The starting design was an 88-residue helical minibinder set against a bacterial hydrogenase maturation protease of family A31. All changes in binding described here were computed by a model that evaluated predicted structures, and nothing was measured.

Target: MKTAIMGFGNPVRSDDAVGIYVIEELRKKLPETEDISIFDMGTAAFEVLFGLKGHDRIILVDAVLNSNEPVGTLFKVPAEEVMKAPQDDPMVFLHGMKWDQALSYTKKIMQDEYPEDIQVYLVAIENTKLEVDLSDEVKDAGDKIVQHILEDLKLPIPS

Starting binder: HEFDLLEKLFDKAKTPDEFMFAIMIWAFDVIEQARENGERIDSETLEEIEDEMIDVLEDRAKENGIPKKEVRRQKRFVRRLIEFLKDR

A model of the two together, with the target as the first chain:
Amino acid sequence: MKTAIMGFGNPVRSDDAVGIYVIEELRKKLPETEDISIFDMGTAAFEVLFGLKGHDRIILVDAVLNSNEPVGTLFKVPAEEVMKAPQDDPMVFLHGMKWDQALSYTKKIMQDEYPEDIQVYLVAIENTKLEVDLSDEVKDAGDKIVQHILEDLKLPIPS
Amino acid sequence: HEFDLLEKLFDKAKTPDEFMFAIMIWAFDVIEQARENGERIDSETLEEIEDEMIDVLEDRAKENGIPKKEVRRQKRFVRRLIEFLKDR
């Protein structure tokens, strides 16, 4: 089973960096193996399509604004629960494109080759100031995501 | 024409990420139109389209003063995208 883990965010935008933080922590803790690929996607959400090819399981990690939940709240959902149908007029949402929209278009293109197992981890945030550090709540949520992913891959949970 | 959609999207794009999204939408439309005609685009034809797209990006960059770093990013994305599409 080949797994791709993709982290999204902006490393200079405070809590919006949580997906990148998780990816960096996973790179320290995971053994090098041909069955696990770890991608730092940054803000290049449209490039998610390149990580789907050749993988059976996809894990996405990102932040979410305006969730109406406390900062640091962790969501674990299948991608289908957060994806929207492709827009008939792509000009309408060109300015707001995210990986969920890119996935919707990619699903149409890949047809039967589209991986059905796409799990999303989201962390509720509010702070996206031009800063480098995560808040304590968001960092703790990121650490929980790392533990969940290691457990899902049936690897030792770091202490 | 095959690049008409891309030109319309580029006219509306404002950020580097929006230009890359426009390229993705255009490339997917090429494949979807072929499928609507019951066709599959072969690798040689995709490589020709890639070369034409690279030329369009270079001409546009010259005309609009687009930074060389951004043009390289766009061309790299086109090449990766065409490679992704060769099996579709």

Helices 2 and 4 of the binder formed most of the interface, covering a largely hydrophobic target surface that included Phe46, Leu49, Phe50, Ala102, Tyr105 and Ile109. At its edge, binder Arg80, Asp87 and Arg88 made salt bridges with target Glu47, Lys53 and Glu113, respectively. Helix 1 rested against Met91 in a target loop.

## Mutant 1

The binder swaps were Ala22→Gln/Ile25→Leu/Arg35→Leu. Ala22 had grazed target Leu94, Ile25 had touched target Pro90, and Arg35 had hydrogen-bonded to the target backbone at Lys108 and Ile109.

The mutant was predicted to be deleterious. Leu25 moved onto target Tyr105, but Leu35 found no lasting partner, and binder Glu18 lost its hydrogen bond to target His95. A leucine side chain cannot donate hydrogen bonds, which may explain part of the cost.

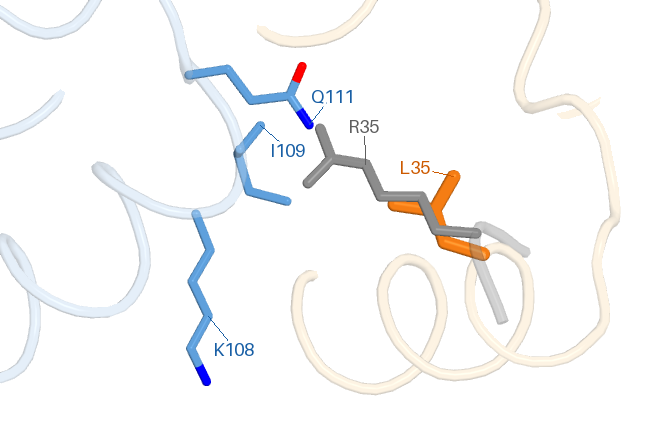
Binder Arg35→Leu beside target Lys108, Ile109 and Gln111, with the old side chain gray, the new one orange and target residues blue. These views use one predicted model apiece and draw its polar contacts as dashes; the discussion ignores those that don't recur across predictions.

## Mutant 2

Asp17→Glu/Phe84→Ile altered both ends of the interface. Asp17 had leaned on target Phe46, while Phe84 had nestled among target Leu49, Phe50, Lys53 and Met110.

The pair was predicted to destabilize the complex severely. The binder could not be placed reliably, leaving no new contacts to interpret. A short, branched isoleucine may have failed to cover the surface the ring had spanned, though Glu17 could also have contributed.

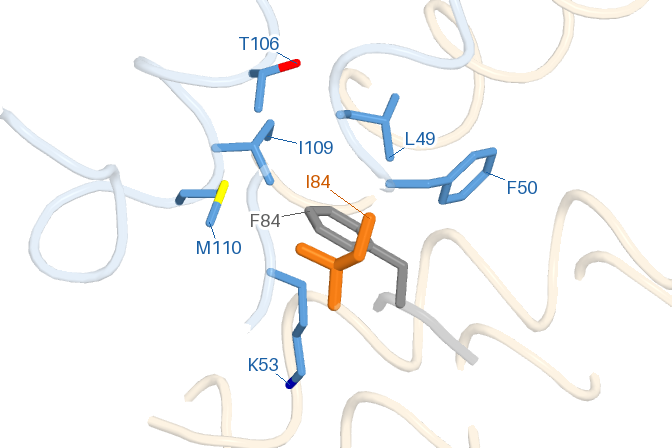
Binder Phe84→Ile among target Leu49, Phe50, Lys53 and Met110.

## Mutant 3

Glu18→Ile/Phe21→Tyr/Phe28→His fell within binder helix 2. Glu18 had hydrogen-bonded to target His95, Phe21 had contacted target Phe93, Leu94, Met97 and Tyr105, and Phe28 had covered target Tyr105 and Ile109.

The prediction was strongly deleterious, again without a trustworthy bound structure. Putting polar groups into two hydrophobic contacts while removing a hydrogen bond was a plausible cause.

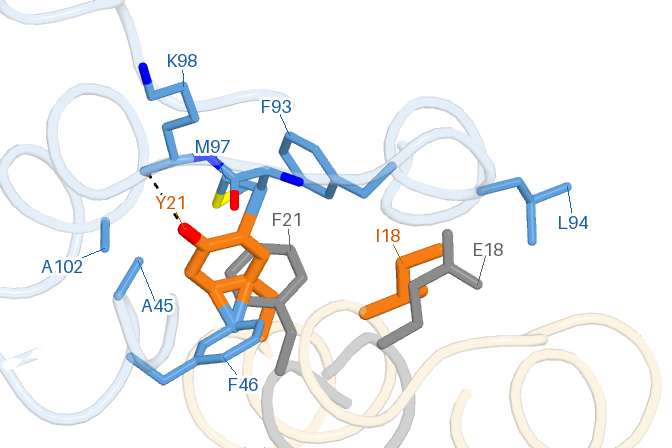
Binder Phe21→Tyr/Glu18→Ile near target Phe46, Phe93, Leu94 and Met97.

## Mutant 4

Asp17→Asn/Met24→Leu replaced the binder's acid beside target Phe46 and a methionine lying on target Leu49 and Ala102.

These swaps were predicted to stabilize the complex, and the mutant replaced the starting sequence as the working design. Asn17 hydrogen-bonded to the side chain and backbone of target Thr43, Leu24 stayed on target Ala102, and binder Phe21 shifted toward target Ala45, Phe46 and Lys98. An amide can donate hydrogen bonds where a carboxylate cannot, a likely advantage, although neither swap was tested alone.

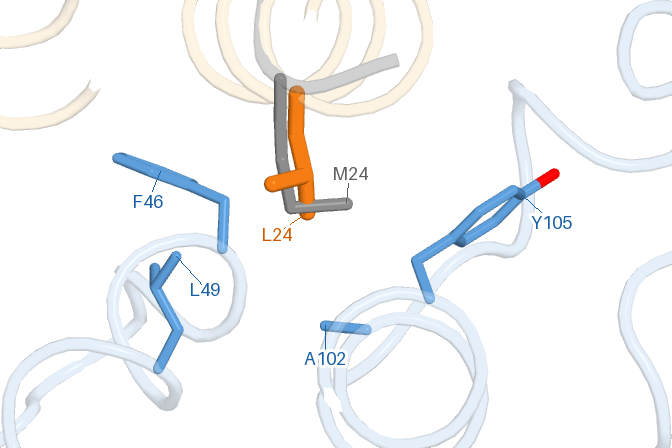
Binder Met24→Leu with target Phe46, Leu49, Ala102 and Tyr105.

## Mutant 5

Next came Phe21→Met/Phe28→Ala/Gln74→His. In the working design, Phe21 had sat among target Ala45, Phe46, Met97, Lys98 and Ala102, and Phe28 against target Tyr105, Lys108 and Ile109. Gln74 had lacked a regular partner.

The combination was predicted to be beneficial and was carried forward. Met21 retained target Phe46, Met97 and Ala102, Ala28 kept the ring's neighbours, and His74 reached target Phe46. Binder Leu24 and Ala27 both gained contact with target Ile109, suggesting that smaller side chains let helix 2 settle closer.

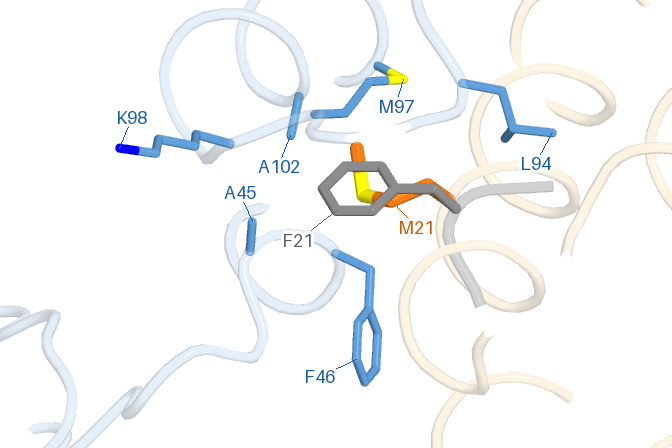
Binder Phe21→Met among target Phe46, Met97, Lys98 and Ala102.

## Mutant 6

In Glu7→Leu/Met20→Gln/Glu32→Asp, the first swap lay outside the interface. Met20 had rested on target Phe46, and Glu32 had formed a salt bridge with target Lys108.

A large destabilization was predicted, yet Gln20 and Asp32 kept the same partners. The contacts did not explain the result, though a polar amide might suit the target's aromatic ring less well than methionine did.

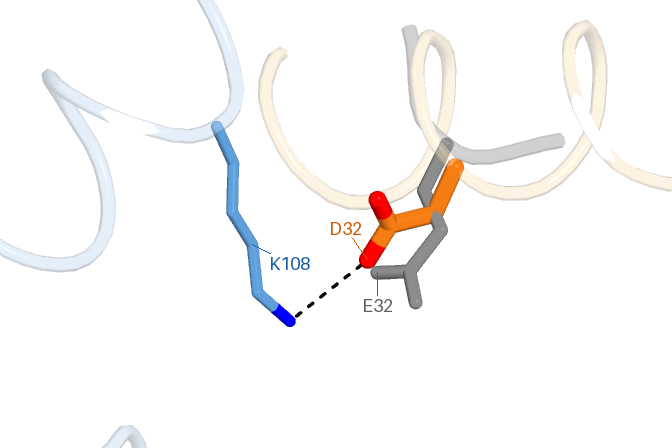
Binder Glu32→Asp beside target Lys108.

## Mutant 7

Ile25→Met/Ala28→Pro/Ile31→Leu/Glu32→Asp ran along binder helix 2. On the target, Ile25 had touched Pro90 and Tyr105, Ala28 had met Tyr105, Lys108 and Ile109, Ile31 had reached Gln111, and Glu32 had paired with Lys108.

The set was predicted to be highly deleterious. Met25 added target Leu94 and Met97, Leu31 switched to target Ile109, and the other two held their contacts. Proline lacks the backbone hydrogen that a helix needs, so strain at position 28 may have outweighed the extra packing.

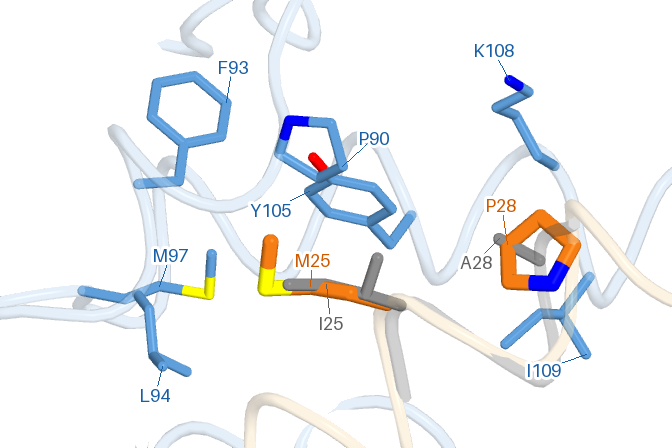
Binder Ile25→Met/Ala28→Pro facing target Pro90, Met97, Tyr105 and Ile109.

## Mutant 8

This mutant carried Lys12→Phe/Ile25→Tyr/Arg35→Lys. Lys12 had lain on target Met91 and Ile25 on target Pro90 and Tyr105, while Arg35 had by now only brushed target Gln111.

It was predicted to destabilize the complex. Phe12 added target Leu94 and Tyr25 kept the same neighbours, but binder Asn17 lost its bond to the backbone of target Thr43. The bulky rings may have nudged the binder out of position.

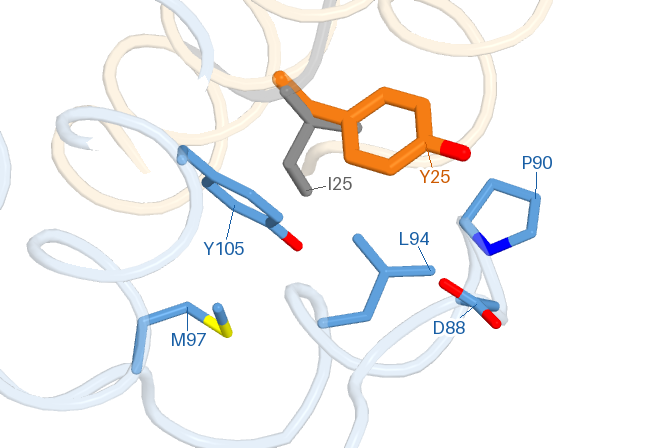
Binder Ile25→Tyr near target Pro90, Leu94 and Tyr105.

## Mutant 9

Leu5→Met/Phe77→Met/Phe84→Met put three methionines into the binder. Leu5 had made no sustained contact, Phe77 had lain against target Phe46, Glu47 and Phe50, and Phe84 against target Lys53 and Ile109.

The predicted effect was deleterious. Met77 kept its partners, Met84 moved to target Leu49, and the bond from binder Asn17 to the target backbone disappeared. Flexible chains probably covered this patch less effectively than broad, rigid rings.

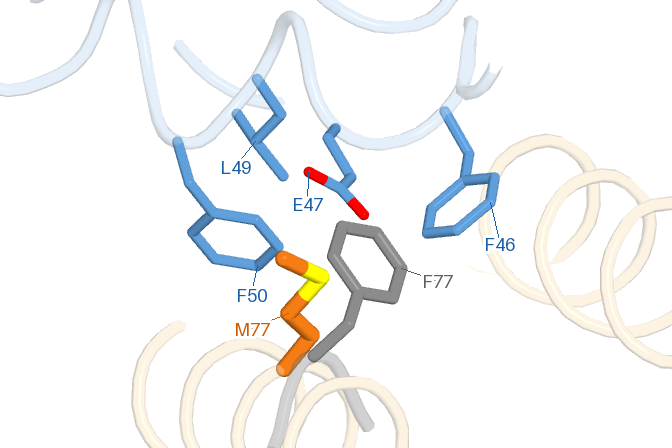
Binder Phe77→Met against target Phe46, Glu47 and Phe50.

## Mutant 10

Leu81→Phe/Arg88→Lys changed the binder's C-terminal end. Leu81 had made only glancing contact with target Leu49 and Phe50, and Arg88 had paired with target Glu113.

The swaps were predicted to be strongly destabilizing. Lys88 preserved the salt bridge and bonded to the backbone of target Met110, while Phe81 pressed on target Leu49, Phe50 and Ile109. However, binder Arg73 and His74 lost target Glu47 and Phe46, respectively, so the larger ring may have levered part of helix 4 away.

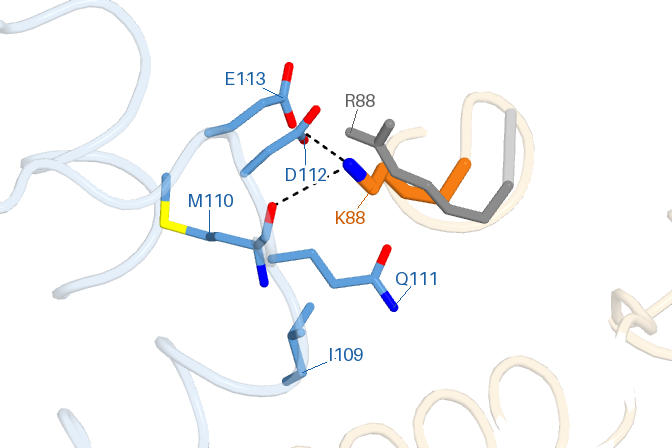
Binder Arg88→Lys beside target Met110 and Glu113.

## Mutant 11

The swaps here were Asn17→Val/Ala22→Leu/Arg88→Glu. Asn17 had hydrogen-bonded to target Thr43, Ala22 had skimmed target Leu94, and Arg88 had bridged to target Glu113.

Together they were predicted to be very deleterious. Leu22 gained packing against target Met91 and Leu94, but Val17 lost touch with the target and Glu88 sat close to target Glu113. Missing hydrogen bonds and repulsion between the acids probably both mattered.

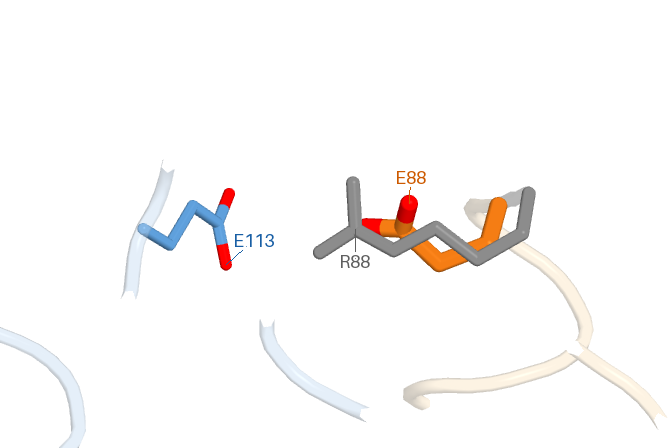
Binder Arg88→Glu next to target Glu113.

## Mutant 12

Met21→Phe/Phe77→Ser restored one binder ring and removed another. Met21 had contacted target Phe46, Met97 and Ala102, and Phe77 had covered target Phe46, Glu47 and Phe50.

The exchange was predicted to destabilize the complex. Phe21 kept the methionine's partners, whereas Ser77 hydrogen-bonded to target Glu47 and no longer reached target Phe46. That bond apparently did not repay the lost aromatic packing, though the bulkier residue at 21 may have shared the blame.

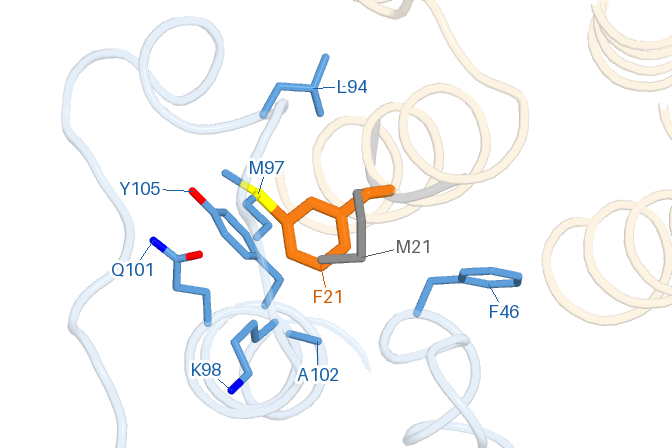
Binder Met21→Phe among target Phe46, Met97 and Ala102.

## Mutant 13

Met20→Gln/Ile25→Gln made two binder positions polar. Met20 had touched target Phe46, and Ile25 target Pro90 and Tyr105.

This was predicted to be deleterious. Both glutamines retained those contacts and Gln25 added a hydrogen bond to target Tyr105, while binder Arg73 lost target Glu47. Gln20 had also appeared in mutant 6, which suggested, without proving, a preference for a hydrophobic residue there.

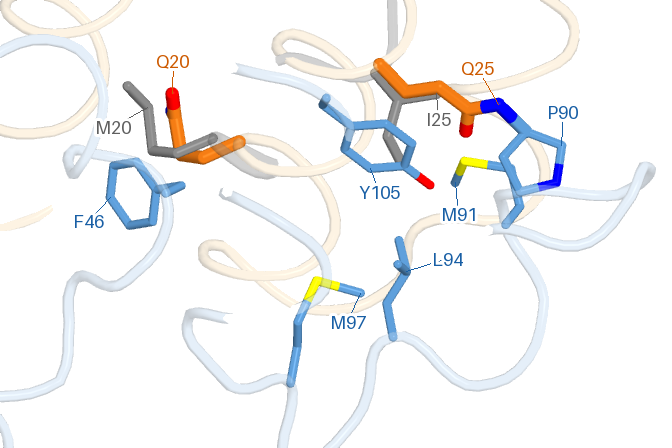
Binder Ile25→Gln/Met20→Gln with target Phe46, Pro90 and Tyr105.

## Mutant 14

Ile25→Gln/Asp55→Arg/Asn64→His/Arg88→Phe included two swaps in binder helix 3, off the interface. Ile25 had lain against target Pro90 and Tyr105, and Arg88 had made its salt bridge with target Glu113.

The mutant was predicted to be beneficial and became the working design. The binder shifted, with Gln25 hydrogen-bonding to target Tyr105 and Phe88 lying across target Ile109, Met110 and Glu113. Binder Arg35 regained its bond to the backbone of target Lys108, although binder Leu24 and Ala27 left target Ile109. Hydrophobic coverage at 88 may have more than replaced the salt bridge. Arg55 and His64 stayed clear of the target, but indirect effects could not be excluded.

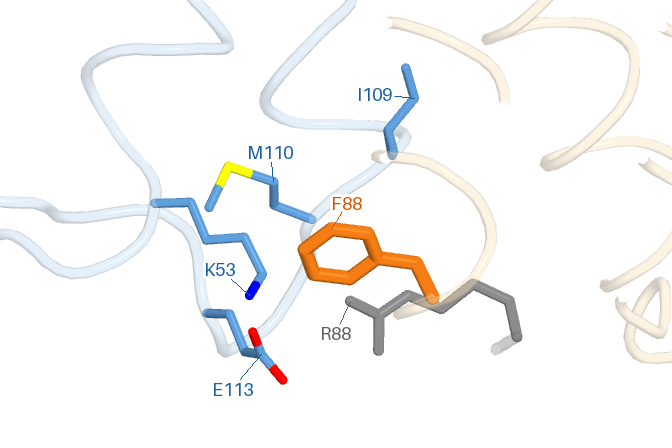
Binder Arg88→Phe with target Lys53, Ile109, Met110 and Glu113.

## Mutant 15

Glu7→Leu/Arg60→Phe replaced charged residues in binder helices 1 and 3, neither of which had engaged the target.

The pair was predicted to be destabilizing. The new side chains also stayed off the interface, and binder Asn17 even gained a hydrogen bond to target Thr43, so the contacts offered no explanation. Losing the charges may have suited the binder's own fold poorly.

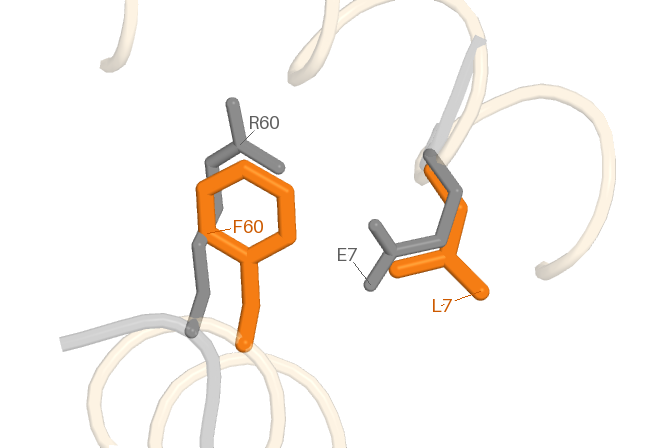
Binder Glu7→Leu/Arg60→Phe, with no target residue near enough to show.

## Mutant 16

Asn17→Arg/Gln25→Leu replaced two binder amides. Asn17 had bonded to the backbone of target Thr43 and touched target Phe46, while Gln25 had bonded to target Tyr105.

The predicted destabilization was large. Arg17 bonded to the backbone of target Met97 instead, and Leu25 lay on target Phe93 and Tyr105 without a hydrogen bond. Helix 1 gained contacts with target Pro90 and Met91, while binder Met21 lost target Gln101 and Tyr105. The amides had probably helped hold helix 2 in register.

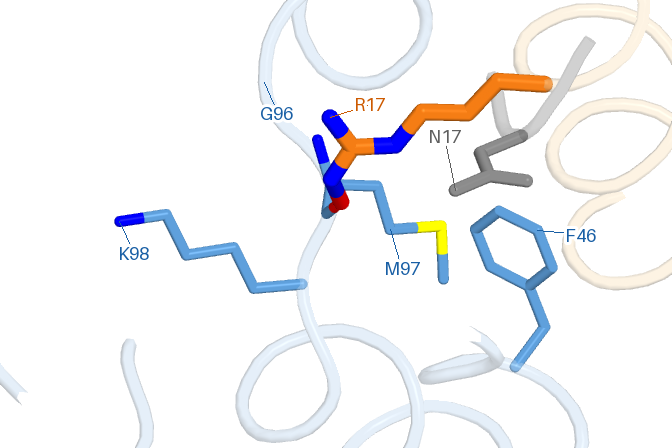
Binder Asn17→Arg near target Phe46, Gly96, Met97 and Lys98, with the old binder overlaid on the new pose.

## The resulting design

Mutant 14, which also carried the swaps of mutants 4 and 5, was the best overall. It was predicted to form a far more stable complex than the starting design, and its interface was modelled with confidence.

Final binder: HEFDLLEKLFDKAKTPNEFMMAILQWAADVIEQARENGERIDSETLEEIEDEMIRVLEDRAKEHGIPKKEVRRHKRFVRRLIEFLKDF

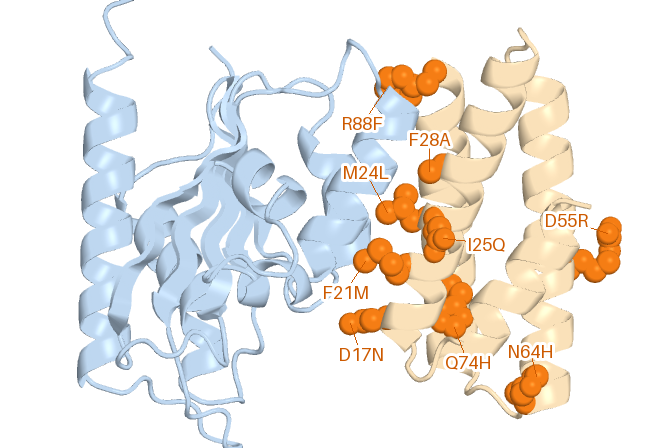
The whole final complex, with the target pale blue, the binder pale orange and side chains that differ from the start as orange spheres.

## What this target wants

Because swaps always came in groups, preferences at single positions remained inferences. On binder helix 2, the predictions favored modestly sized hydrophobic residues (Met20, Met21, Leu24 and Ala28) over target Phe46, Ala102, Tyr105 and Ile109. On helix 4 and the tail, they favored aromatic rings (Phe77, Phe84 and Phe88) across target Phe46, Leu49, Phe50, Ile109 and Met110.

Around this core, they favored binder amides at 17 and 25, bonding to target Thr43 and Tyr105. The best design also kept binder Arg35 on the target backbone at Lys108 and Ile109, and salt bridges from binder Arg80 and Asp87 to target Glu47 and Lys53, although those bridges were never varied.

The predictions disfavored binders with proline in helix 2, glutamine at 20, extra bulk at 81, an acid at 88, no ring at 77 or 84, or hydrophobic replacements for charges away from the interface.